# Mutating a nanobody against a VapC ribonuclease

Our target is a VapC toxin family PIN domain ribonuclease from Acidobacteriota: MSKWVLDSSAILAALQGEPGAERVEAVIGNSQASAVNIAEVFTKLAEAGQLNKHVLDDFYSLGIEIIDFDTDQARKTAELRPVTKHLGLSLGDRSCLALAMLTKATAVTADGAWKKITFCKVDVIR

Our starting nanobody, numbered sequentially rather than by an antibody scheme, is: DVQLVESGGGSVQAGGSLRLSCAASGKTSSIKIMGWFRQAPGKEREGVAAGSRFTGNTYYADSVKGRFTVSLDNAENTVYLQMNSLKPEDTALYYCAAIPGLLVGLGSPENVDYWGQGTQVTVSS

Computed backbone of the complex, before any changes:
């Protein structure tokens, strides 16, 4: 099982070469991401006019295991709302954390607000 | 903070070969995509070939597939373009390009973060 679950901000940092990208690159081939977070990433690519077959094939070669969003994840995502409300985390953020908890993995993010999370392991890349 | 220096351009007869190289220096650890664009007189700059240091994937424009080969030397931070079976229509100023991200969009010069100054390739019939 992968020890790393990437949120959208971590994936985008790696794709765009933002600060902290190298920490994501080190684990990206042994990582998972929720399909919810992948949708966010693909949305950004689509907004930039880059969501095409060549880009997608290259993306898939990075080795991120994309995990379908199921009912168990949906319940966990909802359960996380009360304990994360003060951090302003989106549905996508909570989907990432839910997957990380269910798989006992470290969640990887570029969002500093996640430093305050205590209910699972979090690696803030910058 | 990244400098790209091309070399290997020149003049050659049709059917000949040339090998371009481009060495990157500076803060190169973030550079994962290196490649080549070209601009012929009176035409827009177009993507030619690119390679990823991260995935090993390569991309080629249709007009050069089978004739050109891009390769990277990660230890030397250098990208090469081997150009075989050259045609007069390959005459152009060839630019090295570098992108710090993991995905490359050939044919989209606005996505390129760093450019070299260019090296001239002239193919006579």

Every structure and every effect on binding here is a computed prediction, and none has been measured.

## N to D at position 111

We begin with N to D at position 111, and predicted binding is diminished. In CDR3, N111 only grazes the target's Q50, whereas the aspartate forms a hydrogen bond to it. The binder's L103 also picks up the target's L45. These added contacts don't explain the loss. The starting design remains our template, the best design so far.

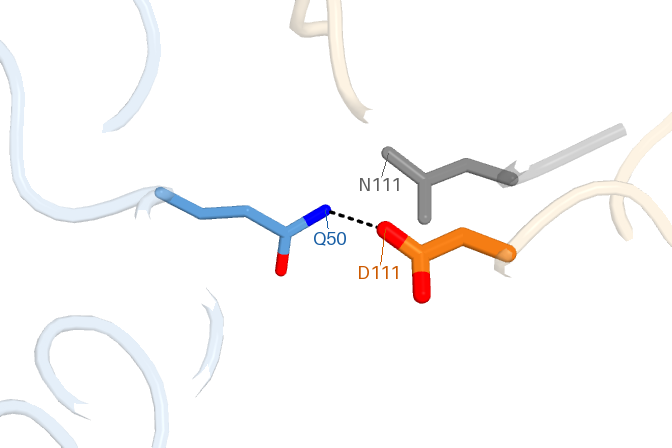
N to D at position 111 beside target Q50, with the old side chain gray, the new one orange and the target's residues blue. These views use one predicted model apiece and draw its polar contacts as dashes; only those that persist from model to model count as bonds in the text.

## N to K at position 57 and G to N at position 101

Next we look at N to K at position 57 with G to N at position 101. The prediction: sharply reduced binding. N57, in CDR2, hydrogen-bonds to the target's D58 and S61, while G101, in CDR3, brushes target residues A14 through G17. The variant cannot be placed reliably on the target. Lysine may be too long for those bonds, or asparagine too bulky to replace glycine, but we can't separate the two.

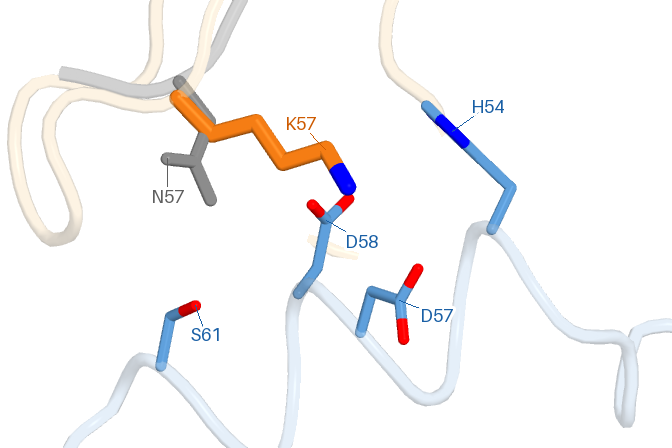
N to K at position 57, with target H54, D57, D58 and S61.

## L to R at position 102

Computationally, the binder carrying L to R at position 102 binds far less favorably than the template. This CDR3 leucine nestles against the target's A14, L15, E25 and L62, and its backbone hydrogen-bonds to that of L15. With arginine, no convincing arrangement emerges. A charged group probably suits this largely nonpolar patch poorly, even with a glutamate nearby.

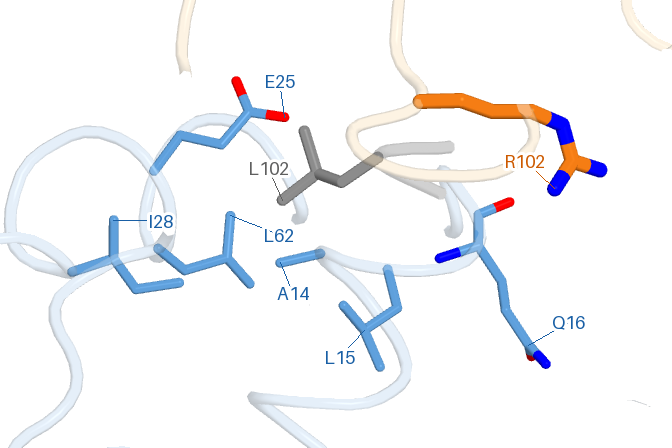
L to R at position 102, among target A14, L15, E25 and L62.

## N to D at position 57

A quick look at N to D at position 57: it seems to hurt predicted binding. The docking becomes uncertain, so we reason from the asparagine's bonds to target D58 and S61. Aspartate has nearly the same shape, but it gives up the amide's hydrogen-bond donor and would put a negative charge beside D58, a likely source of repulsion.

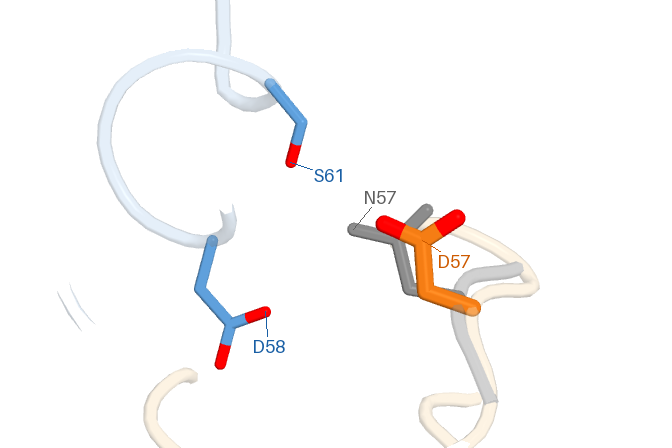
N to D at position 57, beside target D58 and S61.

## T to E at position 55

Introduced into the template, T to E at position 55 produces a large loss in computed binding. This CDR2 threonine makes only glancing contact with the target's D58, S61 and L62, yet the variant has no dependable binding geometry. Acid near D58 may again be the trouble, though glutamate's extra length could also matter.

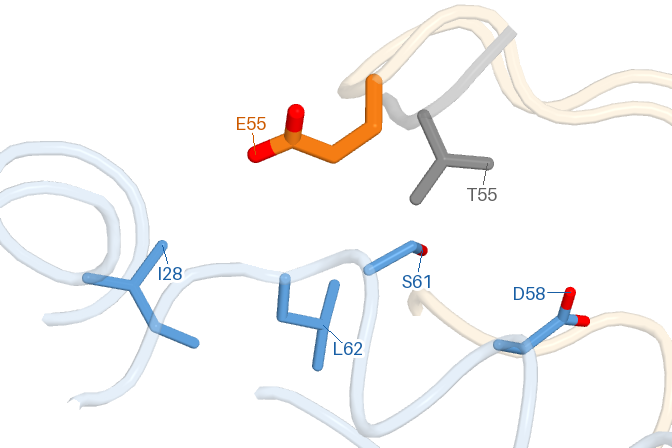
T to E at position 55, with target I28, D58, S61 and L62.

## F to L at position 54

We mutate F to L at position 54, and predicted binding is greatly diminished. F54, in CDR2, rests against the target's E25, I28 and L62. Leucine is hydrophobic too, but leaves the complex poorly defined. That suggests this surface needs the broad, flat ring, which a smaller, branched side chain cannot imitate.

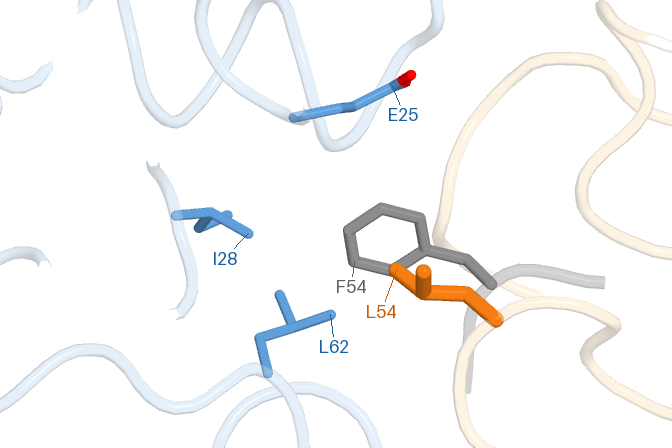
F to L at position 54, with target E25, I28 and L62.

## F to Q at position 54

Now consider F to Q at position 54. The predicted call: much weaker binding. Again we have no trustworthy structure to inspect. Glutamine offers a flexible, polar amide where the ring met the target's I28 and L62. Since leucine also fares badly, the missing ring is a likelier common cause than polarity alone.

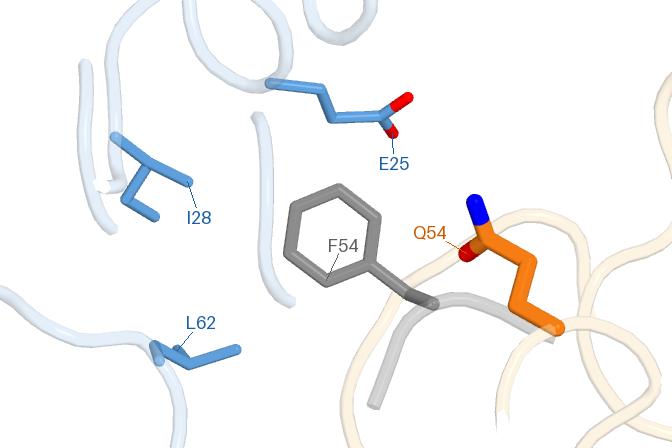
F to Q at position 54, with target E25, I28 and L62.

## L to H at position 102

In the calculation, the variant with L to H at position 102 binds less favorably than the template. The loss is smaller than with arginine, although this placement is doubtful too. Both replacements are more polar than leucine and differently shaped, so we infer that the patch around target A14, L15 and L62 prefers an aliphatic side chain.

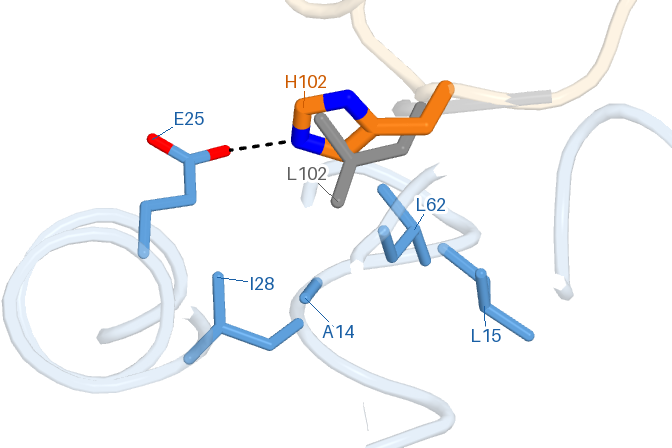
L to H at position 102, among target A14, L15, E25, I28 and L62.

## S to T at position 29

Briefly, S to T at position 29 seems neutral for predicted binding. Neither residue at this CDR1 position keeps a steady hold on the target, so the extra methyl group presumably has little to act on. We stay with serine.

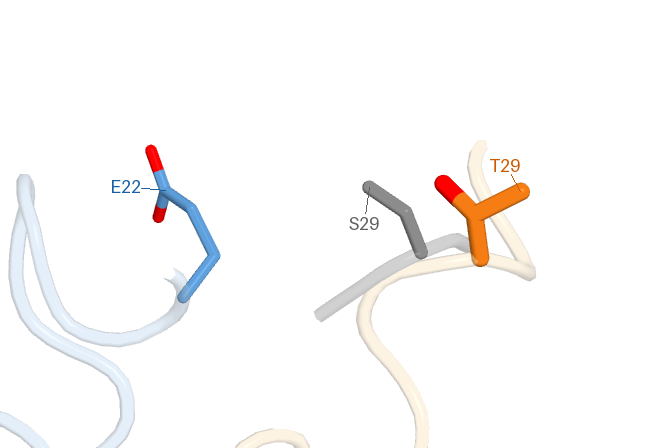
S to T at position 29, with target E22.

## D to N at position 113

Placed in the template, D to N at position 113 produces no net change in modelled binding. This CDR3 residue has no consistent target partner, with or without its charge. The binder's L103 again reaches the target's L45, to no evident benefit. Our template is still the starting design.

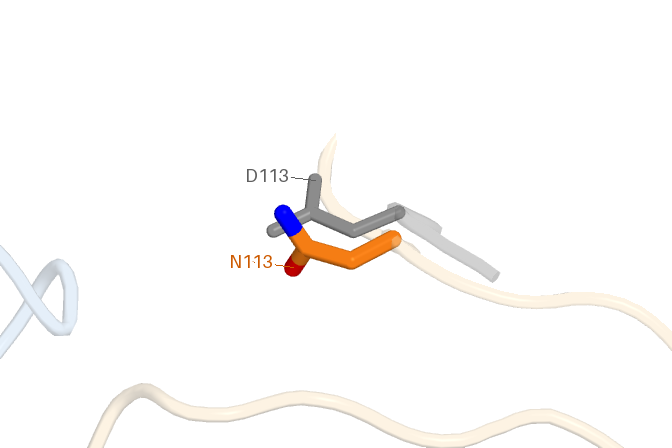
D to N at position 113, with no target residue close enough to draw.

## P to L at position 100

We change P to L at position 100, and predicted binding is enhanced. The CDR3 proline skims the target's Q16 and G17, and leucine skims only G17, so the new contacts lie elsewhere. The binder's K32 now leans on its salt-bridge partner, target E25. Binder L102 adds a backbone-to-backbone hydrogen bond with target A14, and binder L103 meets target L45.

Proline restricts the backbone, so replacing it may let the loop settle more comfortably. This variant becomes the template.

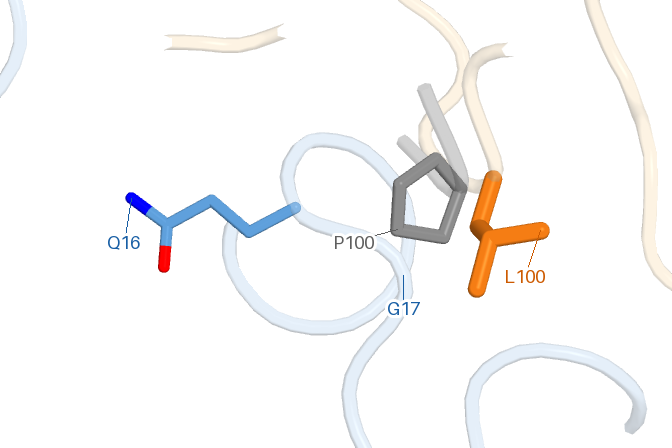
P to L at position 100, beside target Q16 and G17.

## F to I at position 54 and L to P at position 103

Here we examine F to I at position 54 with L to P at position 103. The prediction: binding falls steeply. In the template, F54 covers the target's E25, I28 and L62, and L103, in CDR3, lies against its L15, L45, D58 and F59. The variant finds no clear fit. Losing the ring could be enough, given our earlier variants, and proline could also distort CDR3. Neither mutation is tested alone.

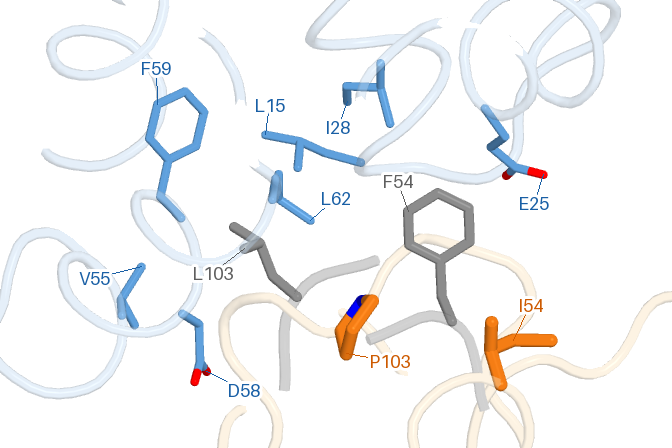
F to I at position 54 and L to P at position 103, with target L15, E25, I28, D58, F59 and L62.

## G to L at position 107

Computationally, the binder carrying G to L at position 107 binds more favorably than the template. Neither residue at this CDR3 position makes lasting contact with the target, but the interface rearranges. The target's D58 gains hydrogen bonds from the binder's N57 and G105 backbone, while losing its hydrogen bond and packing with binder Y59. Binder L103 trades target L45 for L62.

The benefit looks indirect: replacing a flexible glycine may steer the loop toward a more suitable shape. We carry L107 forward with L100.

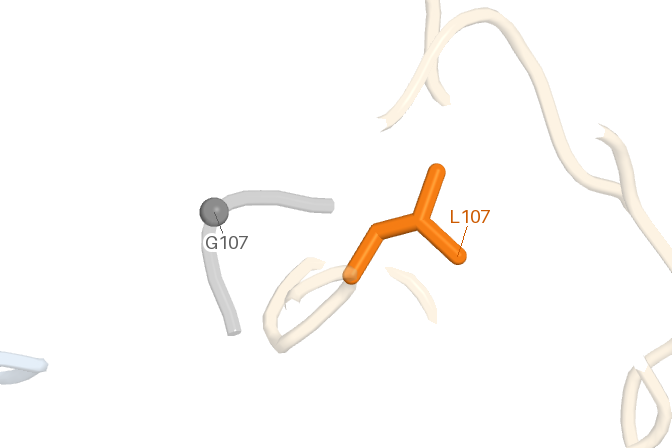
G to L at position 107, with the old binder laid onto the new pose and no target residue close enough to draw.

## K to R at position 32 and Y to V at position 59

A quick pass on K to R at position 32 with Y to V at position 59: the pair seems to hurt predicted binding badly. K32, in CDR1, forms the salt bridge with target E25, and Y59, in CDR2, sits against target H54. The variant's contacts are too uncertain to read. Arginine keeps the charge but has a broader tip, and valine lacks tyrosine's reach, so either or both could be responsible.

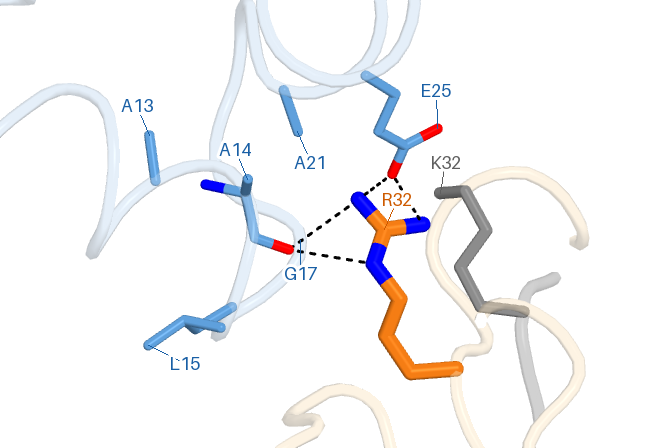
K to R at position 32, with target A14, L15, A21 and E25.

## G to R at position 105 and S to L at position 108

Introduced together, G to R at position 105 and S to L at position 108 produce a gain in predicted binding over the template. Both lie in CDR3. Arginine keeps the glycine's backbone hydrogen bond to target D58 and lays its long side chain against the target's H54, V55 and D58. Notice that the added contact is packing, with no salt bridge seen. Leucine settles against target Q50, which serine hardly reached.

Covering more surface plausibly explains the gain, though we can't credit either mutation alone. Both join the template.

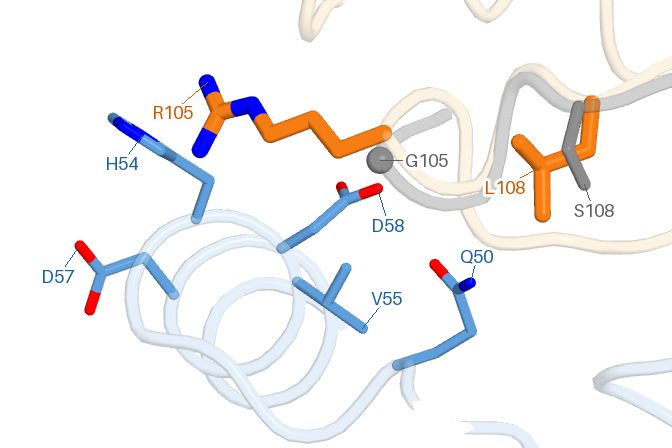
G to R at position 105 and S to L at position 108, with target Q50, H54, V55, D57 and D58.

## L to Y at position 103

We mutate L to Y at position 103, and predicted binding is severely diminished. In the template, this leucine sits among the target's L15, D58, F59 and L62. With tyrosine, the binder has no well-defined position. The larger ring and its hydroxyl probably don't fit that mostly hydrophobic space, and we keep leucine.

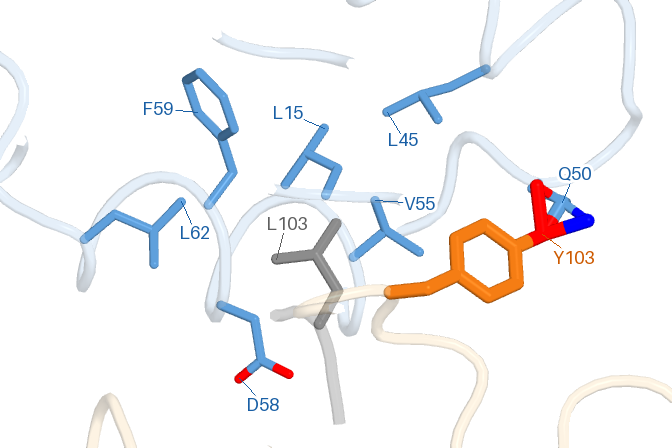
L to Y at position 103, among target L15, L45, V55, D58, F59 and L62.

## The resulting design

Our best design combines P to L at position 100, G to R at position 105, G to L at position 107 and S to L at position 108, all in CDR3. Its interface is confidently modelled, and it is predicted to bind far better than the starting nanobody.

Its sequence is: DVQLVESGGGSVQAGGSLRLSCAASGKTSSIKIMGWFRQAPGKEREGVAAGSRFTGNTYYADSVKGRFTVSLDNAENTVYLQMNSLKPEDTALYYCAAILGLLVRLLLPENVDYWGQGTQVTVSS

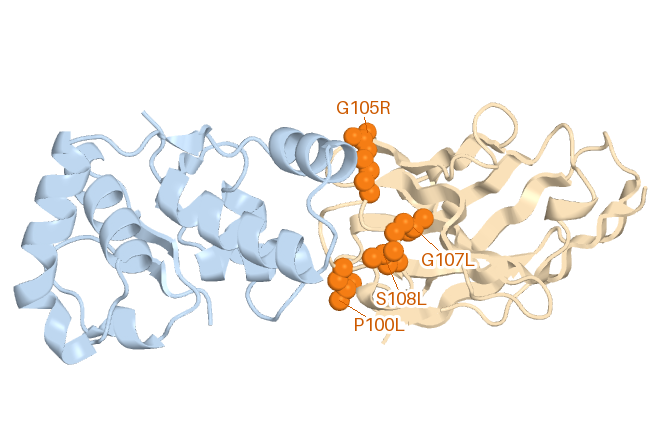
The whole final complex, with the target pale blue, the binder pale orange and the side chains that differ from the start as orange spheres.

## What this target wants from a binder

The predictions favor a hydrophobic center with particular shapes. That means phenylalanine at binder position 54, against target I28 and L62, and leucines at 102 and 103, which together cover target A14, L15, F59 and L62. Around that center, they favor keeping the binder's K32 paired with target E25, and a neutral amide at position 57 bonded to target D58 and S61.

The predicted gains come from CDR3. In the final model, the backbones of binder V104 and R105 hydrogen-bond to target D58, while binder R105, L106 and L108 spread over target Q50, H54 and V55. Leucine is also favored at 100 and 107, apparently through its effect on loop shape.

The predictions argue against acidic residues at binder positions 55 and 57, losing the ring at 54, polar or charged residues at 102, and tyrosine at 103. They also favor judging the interface as a whole, because a variant can gain a hydrogen bond and still fare worse, while a mutation with no steady target contact can help.